The target is the C-terminal domain-containing CinA protein from Pseudomonadota, or possibly one domain of it.

Target sequence: MSLAAEVLDACKARGWMLATAESCTGGMVCAALTDVAGSSAVVERGFITYTNAAKRELLGVRAETLDVHGAVSEEVAREMAEGARAHAPVQIAVAITGIAGPGGSEFKPEGRVCFGLACDGRETVTETVDFGALGRENVRMAARDHALGLLLTAANN

Starting minibinder: SVIEEAKRAFEKVKARSKHKRTIQHIFSGFAGMVKDALKSGKMSDDQARAAFKSYLDSYSRIFVQ

Here is the predicted structure of the unmutated complex.
């Protein structure tokens, strides 16, 4: 069973719908989930907020947070995840904002990805993982798999 | 090697986890990516160790709890 299929099964068992809030992964998390037949029972929507304007407009990420911390930050990841839950009728949302490369950005290294996980009745959890200079495709795939792991763990707890 | 060091550290995390199949799958994928980066010269041994440390610290927080 794929990781995506396990996430969907765990959410279905709880009666949960989910949303994604993706930047550097460009929709790869939502795509992995929706590749599974019947995923519409769980996947409510995906937000692809590749620009700071999109993060503000679609997810309500505050301009000040973006200005002070940059897009690749736990502070922005928190607001992205919470914004996805505020703008979609879902119990759980995962946010991904990071630096796929090539090279760094915002004075931050290639392979740094920040995650947010917002869950109904729980405090939003944020995390930074430095995947390293794996190359753009591999950083994006590693971030996708990590986000699926966050969803699965939350749905099983 | 760096890969073998990381595999040994991963086995300790896996032993404590209720999500053994899931974390094995994800770890194997990541380790392959780091191995390729080492082979191509994109990463030094020290950079790979740092990446594995960040990764395994995250997994210890998420998949052992």
């Amino acid at each position: 069973m794929s990781l995506a299929a396990e996430v969907l099964d765990a959410c279905k068992a709880r009666g949960w719908m989910l949303a994604t809030a993706e930047s550097c992964t460009g929709g790869m998390v939502c795509a992995a989930l929706t590749d599974v037949a019947g995923s519409s029972a769980v996947v409510e929507r995906g937000f692809i907020t590749y620009t700071n304007a999109a993060k503000r407009e679609l997810l309500g990420v505050r301009a000040e947070t973006l200005d002070v911390h940059g897009a690749v930050s736990e502070e922005v990841a928190r607001e992205m995840a919470e914004g996805a839950r505020a703008h979609a009728p879902v119990q759980i949302a995962v946010a991904i904002t990071g630096i796929a490369g090539p090279g760094g950005s915002e004075f931050k290294p290639e392979g740094r990805v920040c995650f947010g996980l917002a869950c109904d009745g729980r405090e939003t959890v944020t995390e930074t993982v430095d995947f390293g200079a794996l190359g753009r495709e591999n950083v994006r795939m590693a971030a996708r798999d990590h986000a699926l792991g966050l969803l699965l763990t939350a749905a099983n707890n | 090697s760096v890969i073998e060091e990381a595999k040994r550290a991963f086995e300790k995390v896996k032993a404590r986890s209720k999500h053994k199949r899931t974390i094995q799958h994800i770890f194997s994928g990541f380790a392959g990516m780091v191995k390729d980066a080492l082979k191509s010269g994109k990463m030094s041994d020290d950079q790979a160790r740092a990446a594995f440390k960040s990764y395994l610290d995250s997994y210890s927080r998420i998949f052992v709890q």

Every structure and every effect on binding below is a computed prediction, plausible but never measured.

The first mutant carries R61V, in the binder's third helix, where Arg61 forms a salt bridge with the target's Glu127. The swap is predicted to be harmless but no help, so the starting design remains the running best. Val61 keeps no steady contact with the target, which suggests that the salt bridge contributes little.

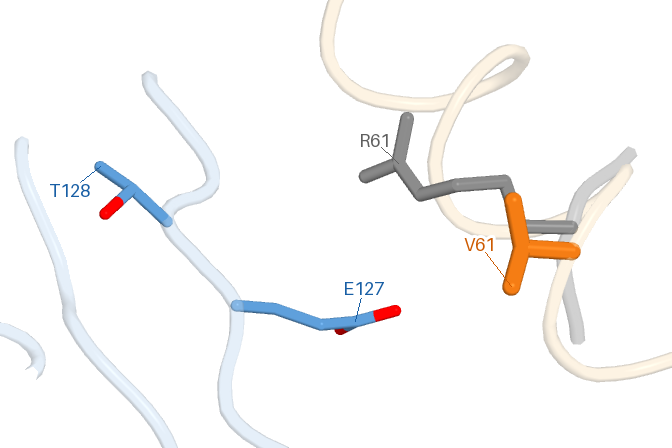
R61V beside the target's Glu127 and Thr128, with the old side chain in gray, the new one in orange and target residues in blue. These views use one predicted model apiece and draw its polar contacts as dashes; some don't hold up in repeat predictions, and the text doesn't count them.

In the same helix, Y55L replaces a tyrosine that rests against the target's Phe131. This mutant is predicted to bind far better and becomes the running best. Leu55 only grazes the target's Val129, Phe131 and His146, so added contact does not explain the gain. Perhaps a smaller side chain, with no hydroxyl to bury, lets the helix settle more comfortably.

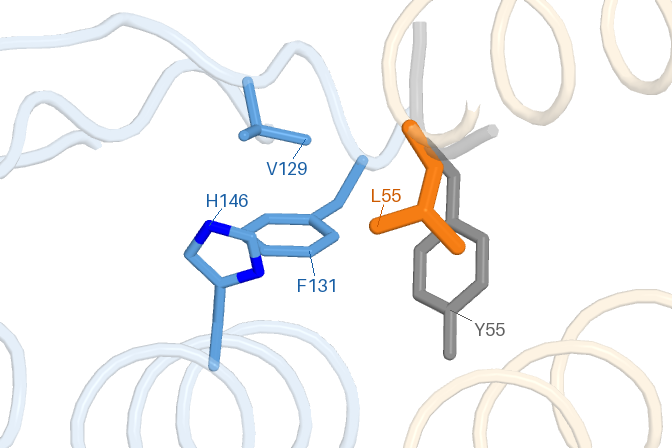
Y55L with the target's Val129, Phe131 and His146.

T22V+S58Y alters two binder helices. Thr22, in the second, touches the target's Leu152, while Ser58, in the third, hydrogen-bonds to the target's Glu127 and His146. The predicted effect is strongly negative, and the pair is dropped. Val22 still meets Leu152, and Tyr58 trades the hydrogen bonds for packing against the target's Glu127, Val129, His146 and Leu150. A large ring may crowd a site suited to a small polar group, though neither swap is tested alone.

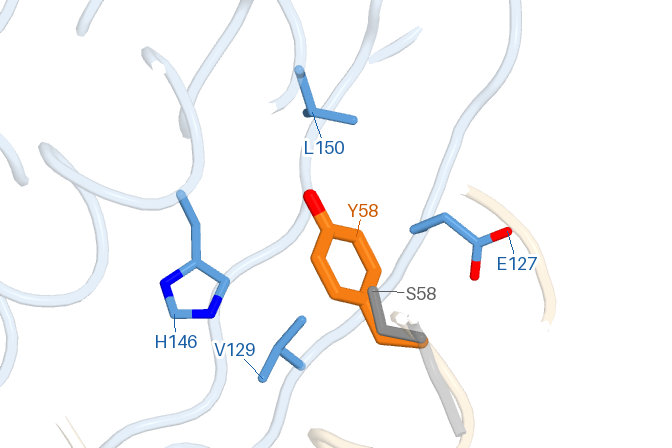
S58Y among the target's Glu127, Val129, His146 and Leu150.

T22V+V34L again replaces the threonine beside the target's Leu152, along with a second-helix valine that brushes the target's Leu134. This mutant underperforms the running best in silico. Val22 touches the target's Leu3 as well as Leu152, Leu34 remains marginal, and the binder's Met43 loses contact with the target's Gly132. Both mutants containing T22V fare poorly, hinting that the threonine matters, but the accompanying swaps could be responsible.

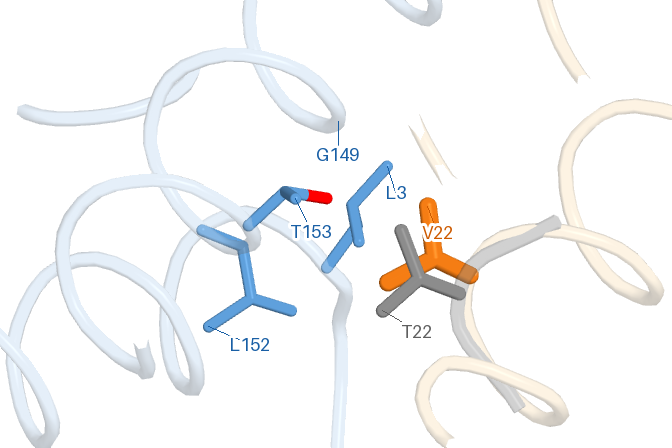
T22V near the target's Leu3, Gly149, Leu152 and Thr153.

Two binder loop residues change in H19Q+F63N. His19 lies against the target's Thr153, and Phe63 against its Gly149 and Thr153. Predicted binding is about the same, and the running best stands. Gln19 preserves the Thr153 contact, whereas Asn63 only skims that residue. The phenyl ring's packing seems dispensable, at least in this pairing.

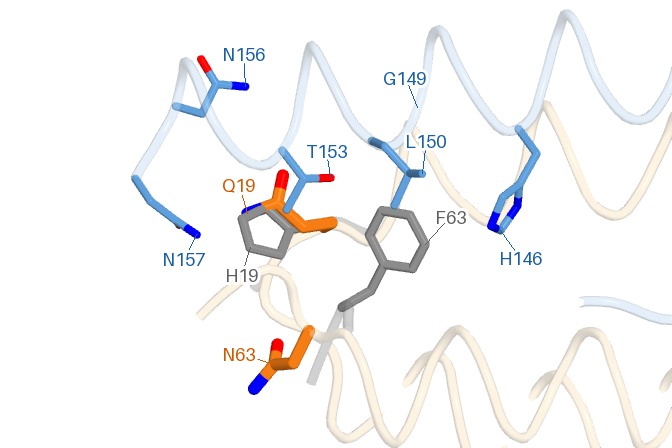
H19Q+F63N with the target's His146, Gly149, Leu150, Thr153, Asn156 and Asn157.

A51I enlarges a third-helix alanine that lightly touches the target's Asp130, Phe131 and Gly132. The result is a far poorer predicted binder. Ile51 presses on Phe131 and Gly132, but the binder's Met43 loses Gly132 and its Ser58 loses the hydrogen bond to the target's His146. The branched side chain probably acts as a wedge, gaining local contact while disturbing the fit elsewhere.

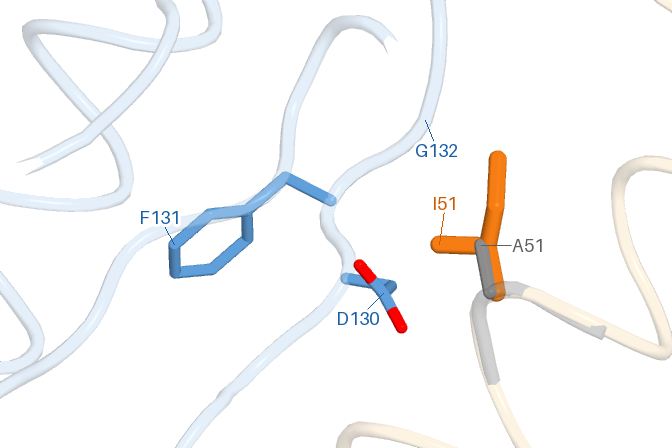
A51I beside the target's Asp130, Phe131 and Gly132.

R61M returns to the binder arginine that pairs with the target's Glu127. The predicted effect is neutral, and arginine stays. Met61, like valine before it, finds no lasting partner on the target. Two uncharged replacements now suggest that this salt bridge is optional, as is common when water competes for both charges.

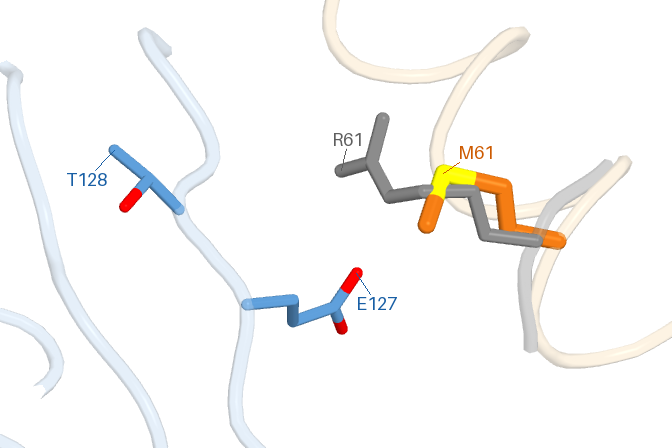
R61M with the target's Glu127 and Thr128.

In the second helix, M33G removes a side chain that nestles against the target's Leu134, Asn138 and Met141. This mutant is predicted to bind far worse than the running best. Gly33 hardly reaches Leu134 and Asn138, and new contacts from the binder's Val34 to the target's Leu134 and from the binder's Met43 to the target's Ala133 do not compensate. Lost packing is the likely cause, and glycine may also loosen the helix.

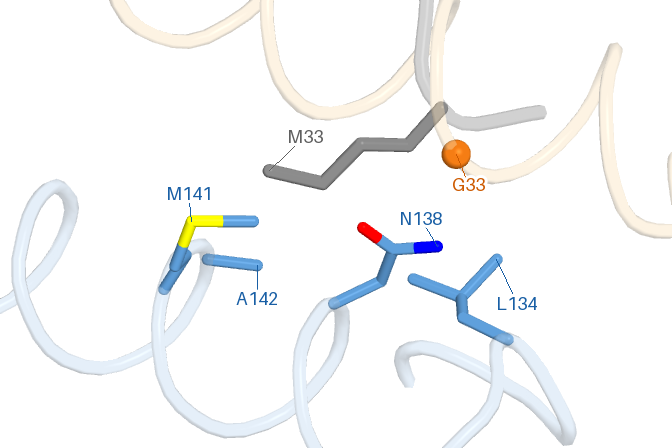
M33G facing the target's Leu134, Asn138, Met141 and Ala142.

One turn away, F30L replaces a ring that sits against the target's Phe131 and Leu134. The swap is predicted to be harmful and is not kept. Leu30 makes only glancing contact with both residues. Hydrophobicity alone appears insufficient here, perhaps because a flat ring fits this target loop better than a branched chain.

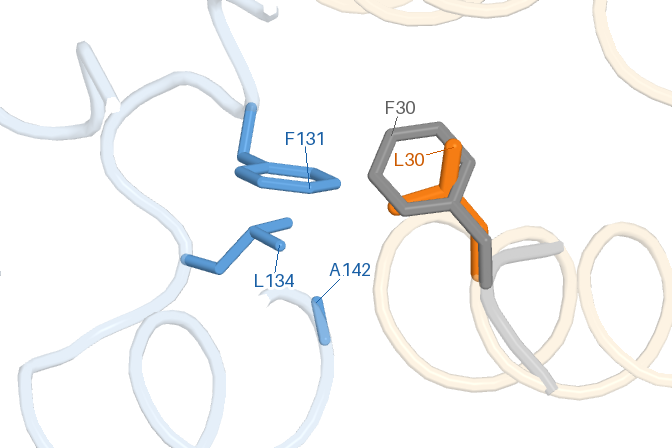
F30L near the target's Phe131, Leu134 and Ala142.

I62M changes the end of the third helix, where the binder's Ile62 touches the target's Glu127 and Leu150. This mutant outperforms the running best in silico, so I62M is carried forward with Y55L. Met62 retains both contacts and also reaches the target's Val125. Its longer, flexible chain plausibly spans the nonpolar surface between the target's strand and helix more fully.

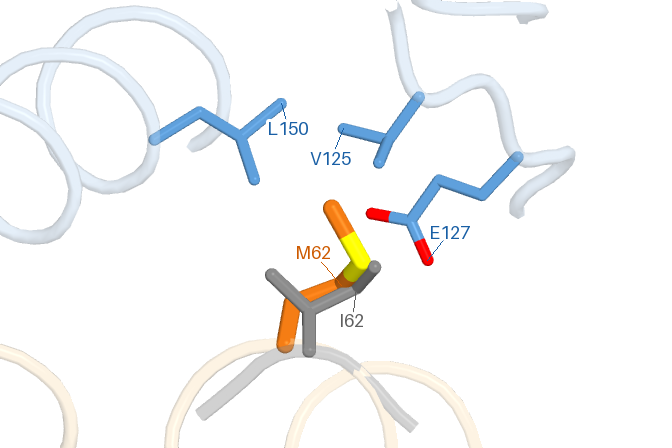
I62M with the target's Val125, Glu127 and Leu150.

Next comes I26M+Y59V. Ile26, in the binder's second helix, contacts the target's Leu3 and Asp145, and Tyr59, in the third, grazes the target's His146. The pair is predicted to bind worse and is set aside. Met26 lies against His146 instead of the isoleucine's partners, while Val59 has no steady contact. The shifted packing or valine's weak preference for helices could be responsible, and this mutant cannot separate them.

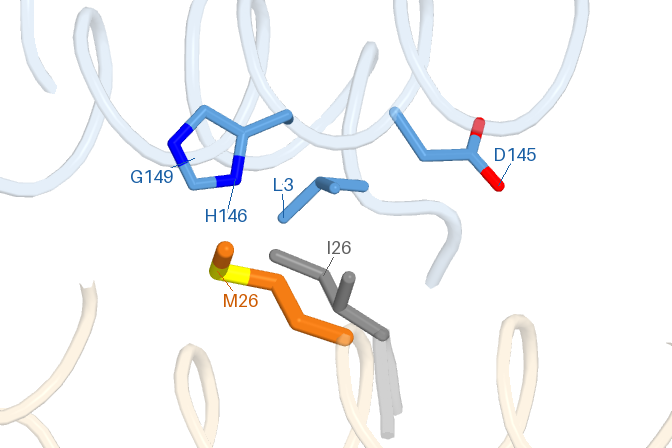
I26M among the target's Leu3, Asp145, His146 and Gly149.

T22Y+M43I replaces the binder threonine next to the target's Leu152 and a loop methionine that leans on the target's Gly132 and Leu134. It underperforms the running best by a wide margin in silico. Tyr22 spreads over the target's Leu3, Glu6 and Leu152, Ile43 shifts to its Ala133, and the binder's Val34 picks up Leu134. A bulky ring or a shorter, branched loop residue might spoil the fit despite these new contacts.

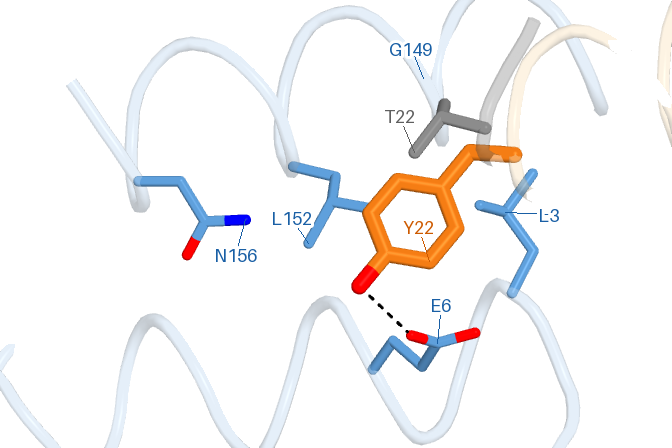
T22Y with the target's Leu3, Glu6, Gly149, Leu152 and Asn156.

H25Y alters a second-helix histidine that just reaches the target's Leu3. Predicted binding is essentially unchanged, so histidine is retained. Tyr25 sits more firmly against Leu3, but that extra contact seems to be worth little.

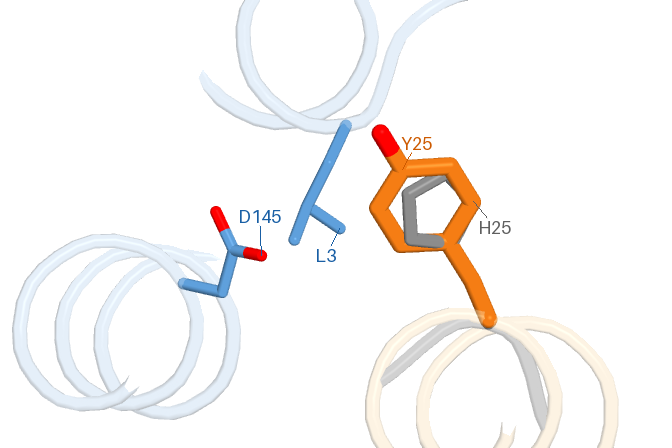
H25Y beside the target's Leu3 and Asp145.

F30H+Y59F exchanges two binder rings: Phe30, against the target's Phe131 and Leu134, and Tyr59, in light contact with its His146. The predicted effect is positive, and both swaps join the running best. His30 still rests on Phe131 and now hydrogen-bonds to its backbone, though it no longer packs against Leu134. Phe59 only skims His146. Elsewhere, the binder's Ile26 and Met43 lose the target's Leu3 and Gly132, respectively. Histidine may suit position 30 by keeping the flat shape that leucine lacks while adding a polar bond, but removing the hydroxyl at 59 could also contribute.

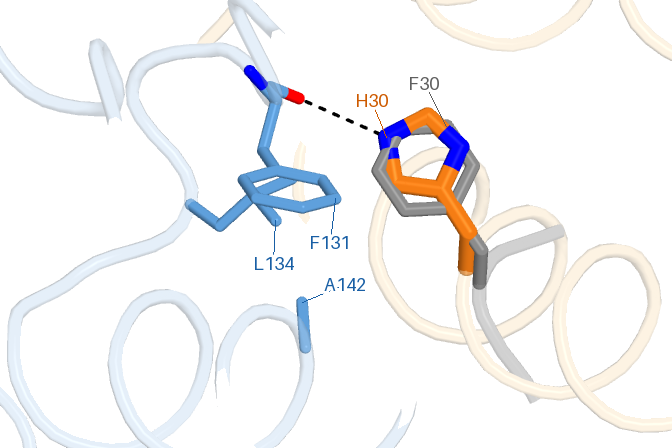
F30H near the target's Phe131, Leu134 and Ala142.

F59L then replaces the binder phenylalanine that skims the target's His146. The swap is predicted to be harmless, without benefit, and Phe59 stays. Leu59 makes similarly faint contact, while the binder's Ile26 loses the target's Asp145 and the binder's Arg61 loses a hydrogen bond to the backbone of the target's Thr128. Position 59 apparently does not require an aromatic ring.

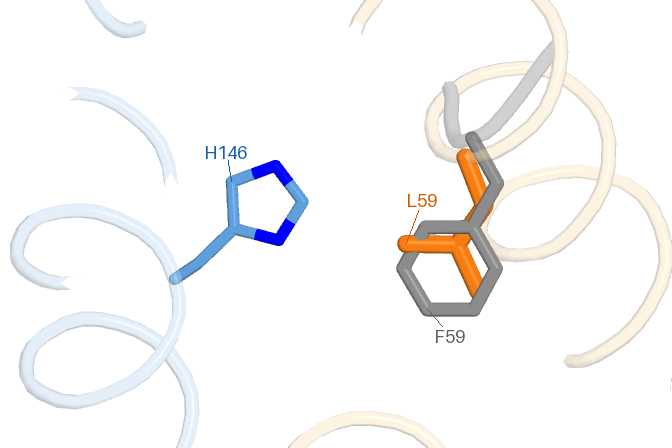
F59L beside the target's His146.

H19R changes the binder loop histidine that touches the target's Thr153 and hydrogen-bonds to its Asn157. The mutant performs about as well as the running best in silico and is not adopted. Arg19 keeps the Thr153 contact but not the hydrogen bond, and the binder's Arg61 again loses its bond to the target's Thr128. Together with the earlier glutamine variant, this suggests a tolerant position.

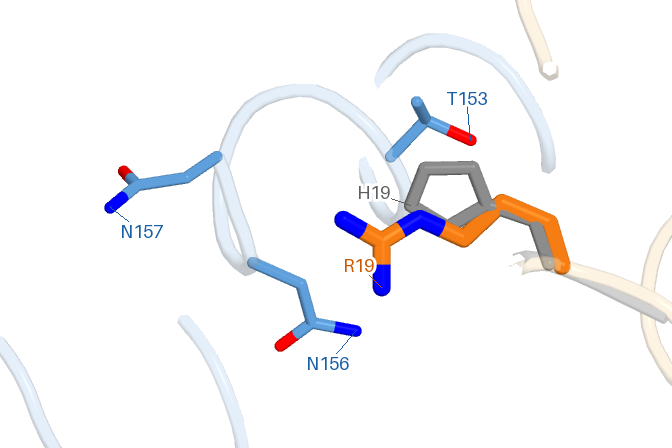
H19R with the target's Thr153, Asn156 and Asn157.

The best design overall carries F30H+Y55L+Y59F+I62M. It is predicted to bind far better than the starting design, and its interface is modelled with confidence.

Final sequence: SVIEEAKRAFEKVKARSKHKRTIQHIFSGHAGMVKDALKSGKMSDDQARAAFKSLLDSFSRMFVQ

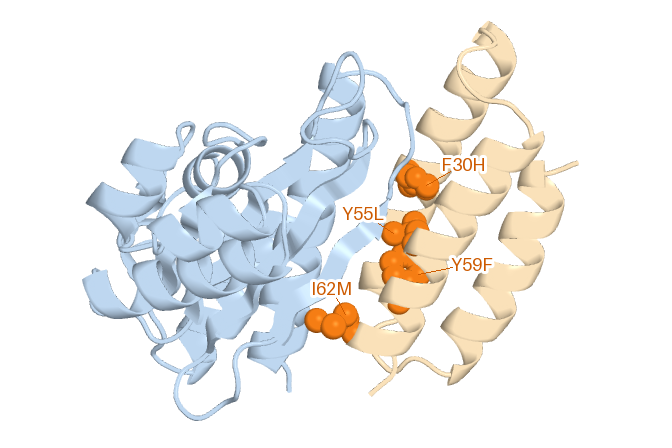
The whole final complex, with the target in pale blue, the binder in pale orange and side chains that differ from the start as orange spheres.

Against this target, the predictions favor a third helix with carefully sized side chains. Leucine in place of tyrosine at binder position 55 gives the largest gain, methionine at 62 reaches the target's Val125 and Leu150, and position 51 is best kept small. The binder's Ser54 hydrogen-bonds to the backbone of the target's Asp130, though it is never varied. Serine also appears suitable at 58, where it bonds to the target's Glu127 and His146.

In the second helix, the predictions favor a long nonpolar methionine at 33, against the target's Leu134, Asn138 and Met141, and a flat ring at 30, against its Phe131. Histidine does best there, in combination with phenylalanine at 59. Keeping the binder's Thr22, Ile26 and loop residue Met43 looks prudent, although, as for Ser58, the evidence comes only from paired swaps. Binder positions 19, 25, 61 and 63 tolerate the replacements tried. The changes to avoid, by these predictions, are glycine at 33, leucine at 30, added bulk at 51 and possibly large rings at 22 and 58.